Interviewer: The target is a bacterial sensory transduction regulator: MDKNEVLEKLEVLGFDIEEVPDFGYIFKFEGLTLLYMPDDDEDFLRFAAPNVFDVTDENRAFVLEVVNETNLTIKYSKVCAYGEQVWVFYEYRMFGGELEDIIEHSLYLLRATVALFHRKVEGSDIEVNENYDEKGEES

The starting nanobody, with both chains numbered sequentially, is: EVQLVESGGGLVQTGGSLRLSCTASGSIDDFYVVGWYRQVPGTQYELVAGILFRVITKYEDSVKGRFTISRDNAKNTLYLQMNSLKPEDTGMYYCAGKGVDDKDFSWGQGTQVTVSS

Computed backbone of the complex, before any changes:
Amino acid sequence: MDKNEVLEKLEVLGFDIEEVPDFGYIFKFEGLTLLYMPDDDEDFLRFAAPNVFDVTDENRAFVLEVVNETNLTIKYSKVCAYGEQVWVFYEYRMFGGELEDIIEHSLYLLRATVALFHRKVEGSDIEVNENYDEKGEES
Amino acid sequence: EVQLVESGGGLVQTGGSLRLSCTASGSIDDFYVVGWYRQVPGTQYELVAGILFRVITKYEDSVKGRFTISRDNAKNTLYLQMNSLKPEDTGMYYCAGKGVDDKDFSWGQGTQVTVSS
Repeated sequence: MDKNEVLEKLEVLGFDIEEVPDFGYIFKFEGLTLLYMPDDDEDFLRFAAPNVFDVTDENRAFVLEVVNETNLTIKYSKVCAYGEQVWVFYEYRMFGGELEDIIEHSLYLLRATVALFHRKVEGSDIEVNENYDEKGEES
Repeated sequence: EVQLVESGGGLVQTGGSLRLSCTASGSIDDFYVVGWYRQVPGTQYELVAGILFRVITKYEDSVKGRFTISRDNAKNTLYLQMNSLKPEDTGMYYCAGKGVDDKDFSWGQGTQVTVSS
């Protein structure tokens, strides 16, 4: 897939695209900064929502758990702890279909995934293993 | 408005090493993209190494494996470690970055790197 095709469709959809030389293109969508990263593998469409949450030594275990729980719930997108940040990626191998429809789907799914991740972080309901017994009884 | 100041350039023999430093007047983490660019006399600027959103790194093909870009948040400094230097690495090296709300890149004044045979 040609990056100029993707850029043209984004412009038709009304986005103001900023080129980041040698990296890709950024634009705003409903409160998010999104990144279009053209892939050398021309079969893939790749978008990202960079830095949607900060990762520290103190919160890393909690964040990784929420990342895992979010990924178990969603389709197409993936949530990653990436350096000191959480990112959401959308990657799609093009086999046909309408590029504009796939782009619109990717953007809404990225935003929905970010919102879901944030809701899980704010509502932080980390499940405890329910079959865990008090230690000391079995010893 | 944010100023970038490079240092660490100089004259070095082929095979030698230099470490360039770039200090920002504001926080370097305010740049969503920041990197090192070079200009060989009579040419355009080219990206040598860059960092996007503090995690994605990219290198020009000719410097891969020899140069390493890094940040030190505590010192508010971007580095370029340059190893196995070659005469073709000679040029003026610039630190440049752009924040999310900025219209244009901010550029330093440059530091000269000269690699002798």

Designer: All structures and outcomes here are computed, and none has been checked by experiment.

Interviewer: What happens with Y32L+F53I?

Designer: The predicted effect is negative. In the starting binder, Tyr32 in CDR1 hydrogen-bonds to target Glu18 and lies against Val20 and Ile26. Phe53 in CDR2 nestles among target Ile26, Leu35, Pro50 and Trp87, with a backbone hydrogen bond to Gln85. The mutant cannot be placed reliably. Aliphatic chains may cover this surface less well than rings, but neither mutation can be blamed individually.

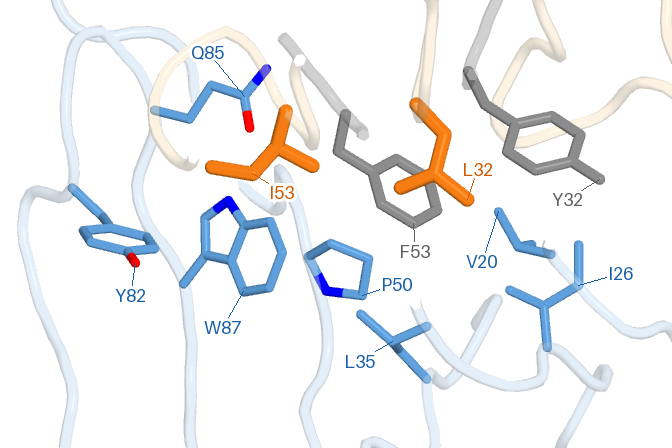
Y32L+F53I near target Val20, Ile26, Leu35 and Trp87, with old side chains gray, new ones orange and target residues blue. Here and below, any dashes link polar atoms that lie close in one sampled model; the text counts only contacts that most of the models share.

Interviewer: And V100L, in CDR3?

Designer: Its predicted effect is positive, making this the baseline. Val100 only grazes target Lys28, while leucine brushes Ile26 and Thr33. The longer chain may reach the hydrophobic patch more easily, though such light contact explains little.

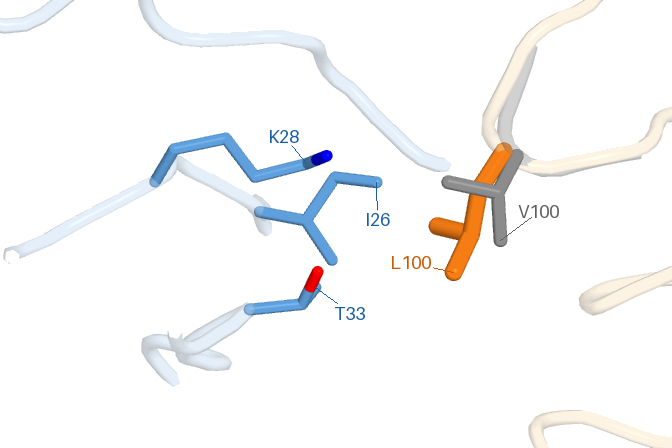
V100L with target Ile26, Lys28 and Thr33.

Interviewer: What does F105Y do, in the same loop?

Designer: It has a positive predicted effect and joins V100L in the baseline. Phe105 has no consistent contact with the target, whereas tyrosine just reaches its Val20 and Pro21. The added hydroxyl may suit a partly exposed rim position, although no hydrogen bond to the target appears.

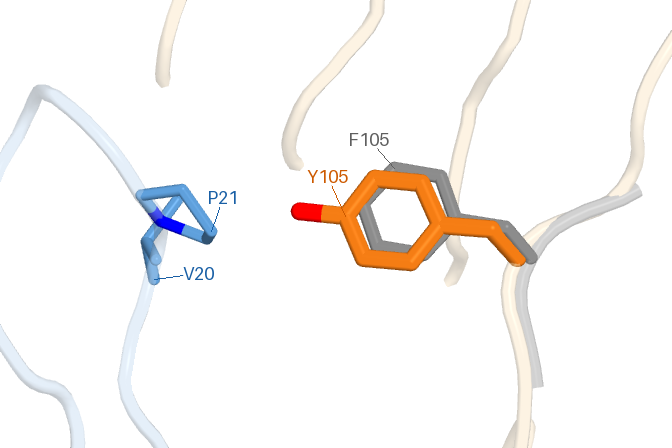
F105Y beside target Val20 and Pro21.

Interviewer: How does Y32F+R54G compare?

Designer: The prediction is positive, and both mutations are carried forward. Phe32 stays against target Val20 and Ile26 but lacks the hydroxyl that bonded to Glu18. In CDR2, Gly54 gives up arginine's salt bridge to target Asp54 and only skims Gln85. The binder's framework Leu47 gains contact with target Phe23.

Those polar links are evidently dispensable here, perhaps because exposed polar groups are already well satisfied by water. Which mutation brings the gain is unresolved.

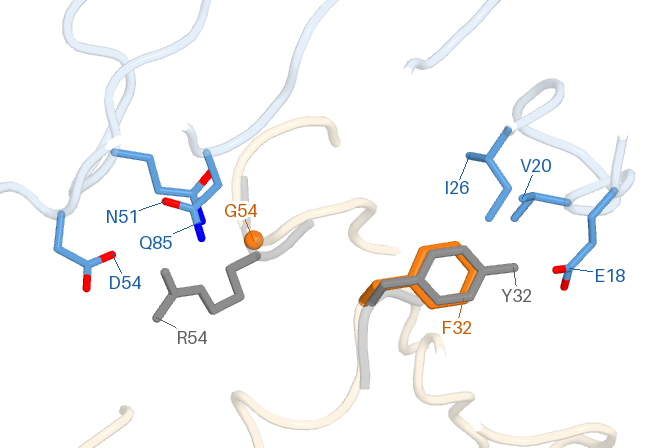
Y32F+R54G with target Glu18, Val20, Ile26, Asp54 and Gln85.

Interviewer: What about G54Y+V55P, in CDR2?

Designer: The predicted effect is strongly negative. Val55 rests against target Tyr82, Gln85 and Trp87; proline keeps only Tyr82, which Tyr54 hardly reaches. The binder shifts, bringing its Asp29 near the like-charged target Glu84. Its Phe32 picks up target Leu35 and Pro50, but Val33 loses Val20, and Phe53 loses Ile26 and Leu35. Replacing flexible glycine and adding rigid proline could each reshape the loop.

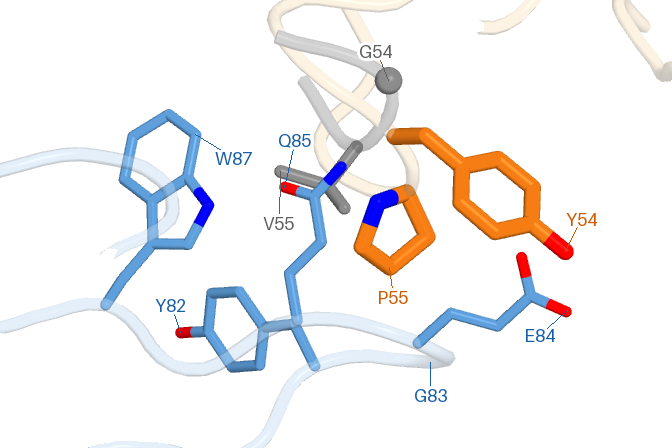
G54Y+V55P near target Tyr82, Glu84, Gln85 and Trp87.

Interviewer: Where does L52M+Y105S land?

Designer: Below the baseline, with a negative predicted effect. Met52 in CDR2 retains leucine's contacts with target Phe23 and Leu35, while Ser105 no longer reaches Val20 or Pro21. Elsewhere, binder Phe53 loses target Leu35, Ile56 loses Met37, and Lys58 loses its hydrogen bond to the Asp22 backbone. Either the floppier methionine or the missing ring could loosen the fit.

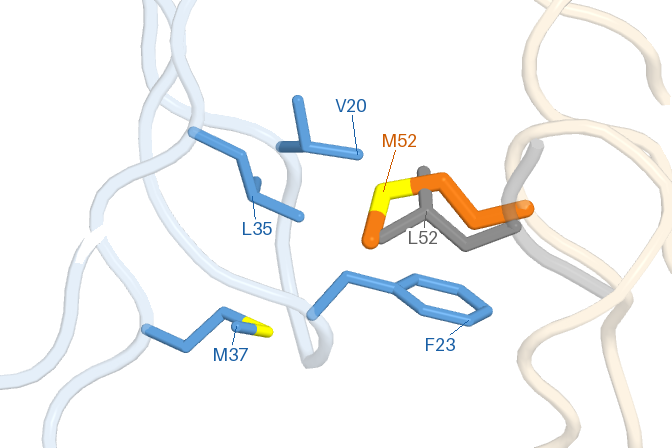
L52M with target Val20, Phe23, Leu35 and Met37.

Interviewer: What comes of G50H?

Designer: A large negative effect is predicted. Gly50, at the start of CDR2, sits just within reach of target Phe23, and histidine there leaves no dependable binding arrangement. Glycine's lack of a side chain probably makes room for the target's ring.

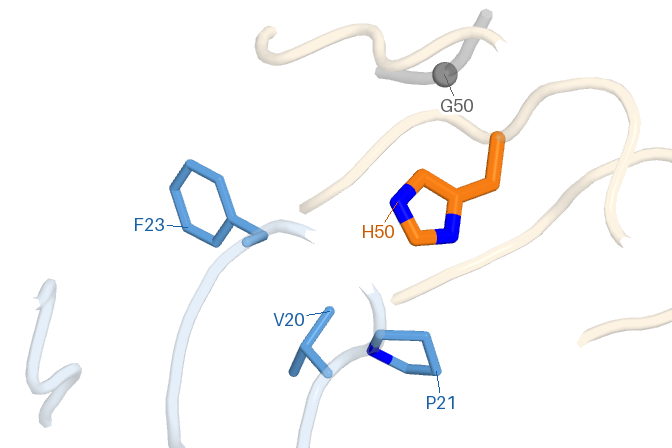
G50H near target Val20, Pro21 and Phe23.

Interviewer: How does F53I+Y105H fare?

Designer: The predicted effect is sharply negative. The mutations replace the binder ring lying among target Ile26, Leu35, Pro50 and Trp87, and the one near Val20 and Pro21. The resulting complex is too uncertain to read contacts from. Both designs containing F53I behave this way, which casts suspicion on it, but each carries another mutation.

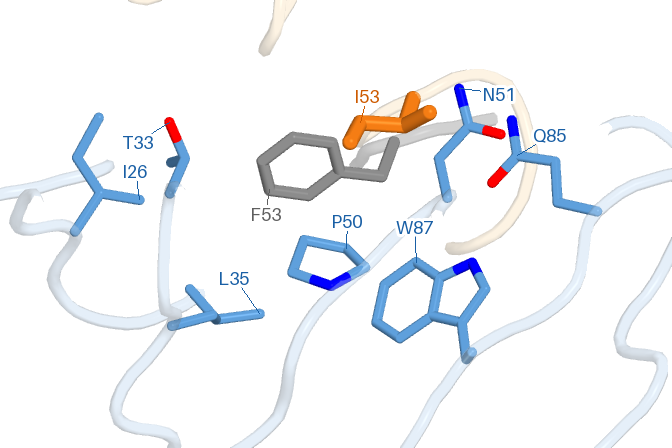
F53I with target Ile26, Leu35, Pro50, Gln85 and Trp87.

Interviewer: And Y105I by itself?

Designer: That is strongly negative in the predictions. Tyrosine's light touch on target Val20 and Pro21 disappears. So do the contacts of binder Leu47 with target Phe23, Phe53 with Ile26, and Ile56 with Met37. Such distant losses suggest that the ring helps support CDR3 or the binder's orientation, which hydrophobicity alone may not achieve.

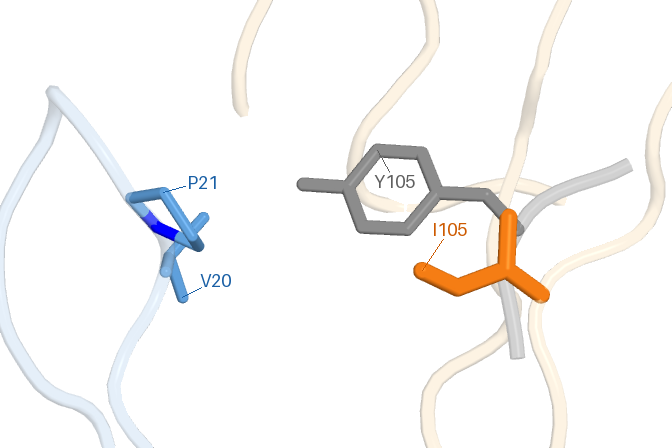
Y105I beside target Val20 and Pro21.

Interviewer: What is the result of I56D, in CDR2?

Designer: The predicted effect is negative by a wide margin. Ile56 fits among target Phe23, Met37, Tyr82 and Trp87. Aspartate keeps only Tyr82, to which it adds a hydrogen bond. Binder Leu47 also loses target Phe23, and Phe53 loses Ile26 and Leu35. That bond probably cannot repay the lost packing and the cost of putting a charge in a greasy site.

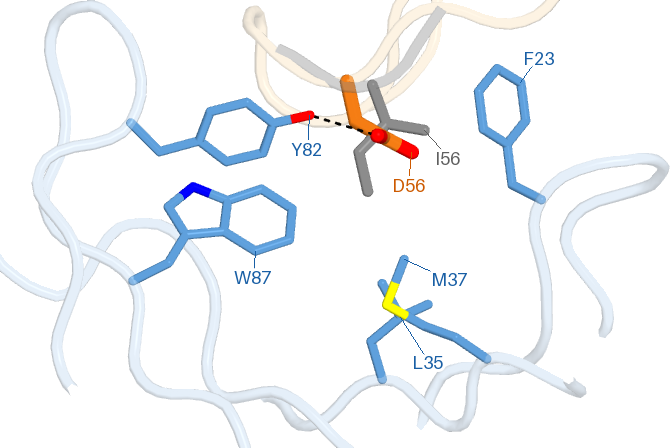
I56D among target Phe23, Leu35, Met37, Tyr82 and Trp87.

Interviewer: What does V33A change, in CDR1?

Designer: It brings a large negative predicted effect. Val33 presses against target Val20 and Phe23, whereas alanine only brushes Val20. Binder Phe53 also comes away from target Ile26 and Leu35. Valine's methyl groups appear to fill a space that steadies the surrounding interface.

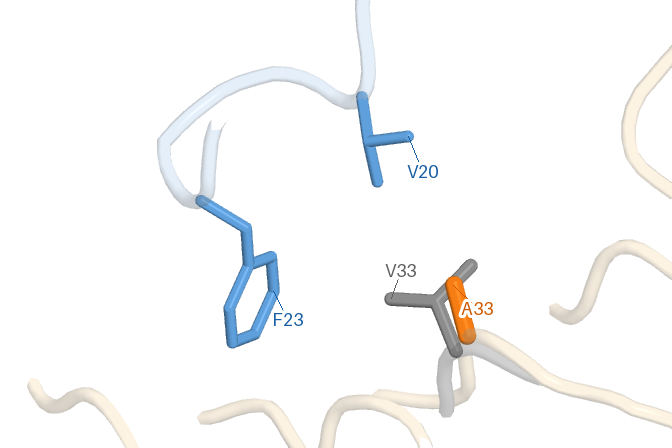
V33A with target Val20 and Phe23.

Interviewer: How about G50L?

Designer: Here the prediction is heavily negative. Glycine's faint contact with target Phe23 gives way to a complex with no trustworthy placement. Leucine normally suits an aromatic neighbour, yet it fares like the more polar histidine, so lack of space is the likelier cause.

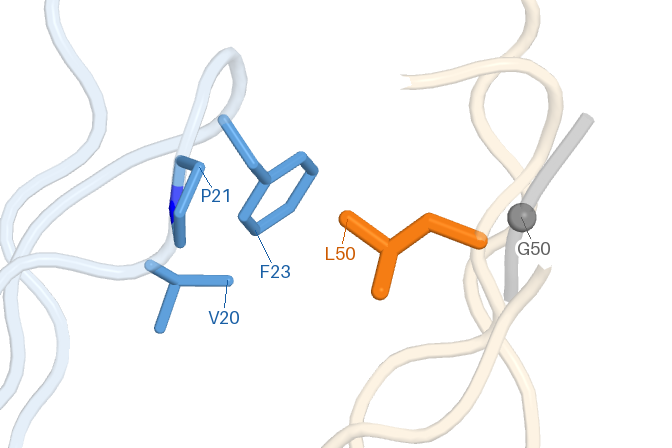
G50L near target Val20, Pro21 and Phe23.

Interviewer: What follows from Y105T?

Designer: A negative predicted effect, though milder than with isoleucine. Threonine lacks tyrosine's contact with target Val20 and Pro21, and binder Phe53 loses target Leu35. A hydroxyl on a short chain does not seem to replace one on a ring. The contacts do not settle why isoleucine costs more.

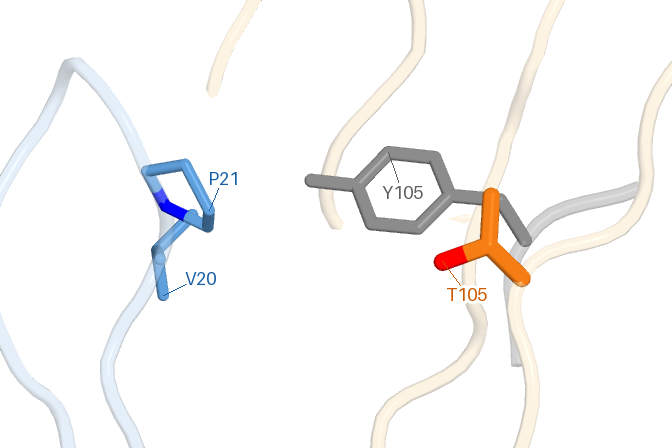
Y105T beside target Val20 and Pro21.

Interviewer: And I56L?

Designer: The predicted effect is negative, though less so than with aspartate. Leucine keeps isoleucine's contacts with target Tyr82 and Trp87 but misses Phe23 and Met37, and binder Phe53 loses target Leu35. These isomers branch at different carbons, so the site seems to select for shape as well as hydrophobicity.

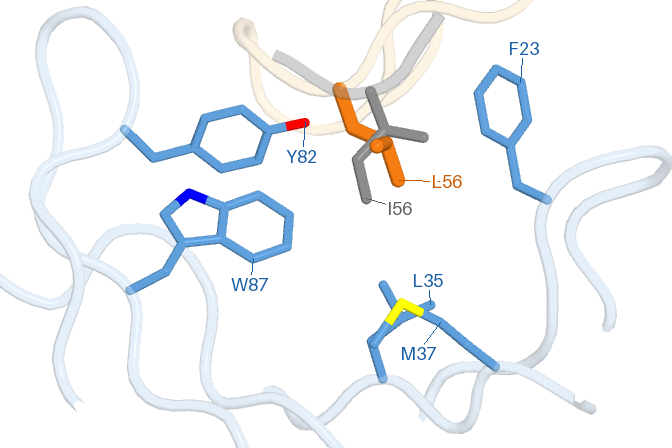
I56L among target Phe23, Leu35, Met37, Tyr82 and Trp87.

Interviewer: What happens with F53G?

Designer: Its predicted effect is strongly negative. Glycine loses the contacts with target Ile26, Leu35 and Pro50 and the backbone bond to Gln85, only grazing Tyr82, Gln85 and Trp87. Binder Phe32 now reaches target Pro50, Leu52 trades Leu35 for Trp87, Ile56 loses Met37, and Asp29 approaches the like-charged Glu84. This mutation isolates the ring's contribution, and its neighbours apparently cannot make up for it.

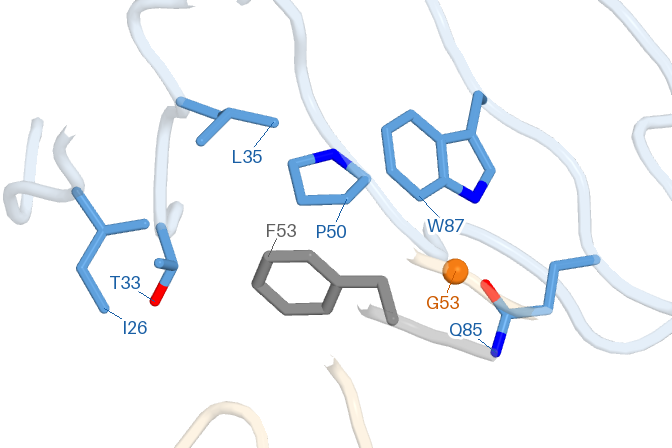
F53G with target Ile26, Leu35, Pro50, Gln85 and Trp87.

Interviewer: Which design is best overall?

Designer: The baseline carrying Y32F+R54G+V100L+F105Y, which is predicted to be far better than the start and has a confidently modelled interface: EVQLVESGGGLVQTGGSLRLSCTASGSIDDFFVVGWYRQVPGTQYELVAGILFGVITKYEDSVKGRFTISRDNAKNTLYLQMNSLKPEDTGMYYCAGKGLDDKDYSWGQGTQVTVSS

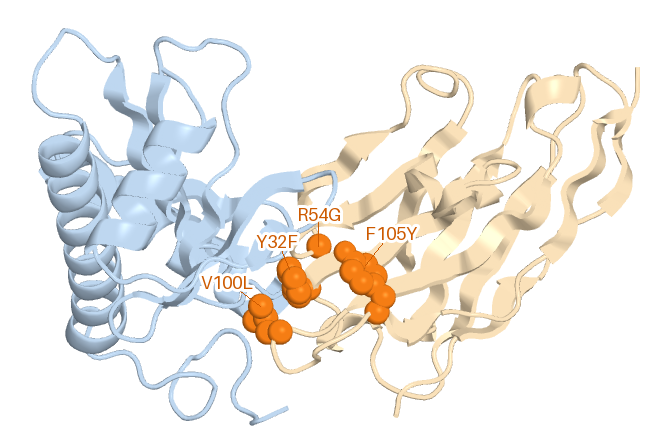
The final complex, with the target pale blue, the binder pale orange and the side chains that differ from the start as orange spheres.

Interviewer: So what does this target want from a binder?

Designer: The predictions favor close hydrophobic cover of its Val20, Phe23, Ile26, Leu35, Tyr82 and Trp87. On the binder, that means the ring of Phe53, the branched shape of Ile56 and the bulk of Val33, with Gly50 leaving room beside target Phe23. Binder Phe32, Leu47, Leu52 and Val55 complete the surface, though no design isolates their contributions. At the rim, Leu100 and Tyr105 are favored despite their light contacts.

The best model also keeps binder Lys58 hydrogen-bonded to the target's Asp22 backbone and Lys98 paired with target Glu18, neither probed by mutation. The binder's Tyr32 hydroxyl and Arg54 salt bridge can be given up together.

The predictions disfavor bulk at binder position 50, aspartate or leucine at 56, shrinking 33 or 53, removing the ring at 105, and combining tyrosine at 54 with proline at 55.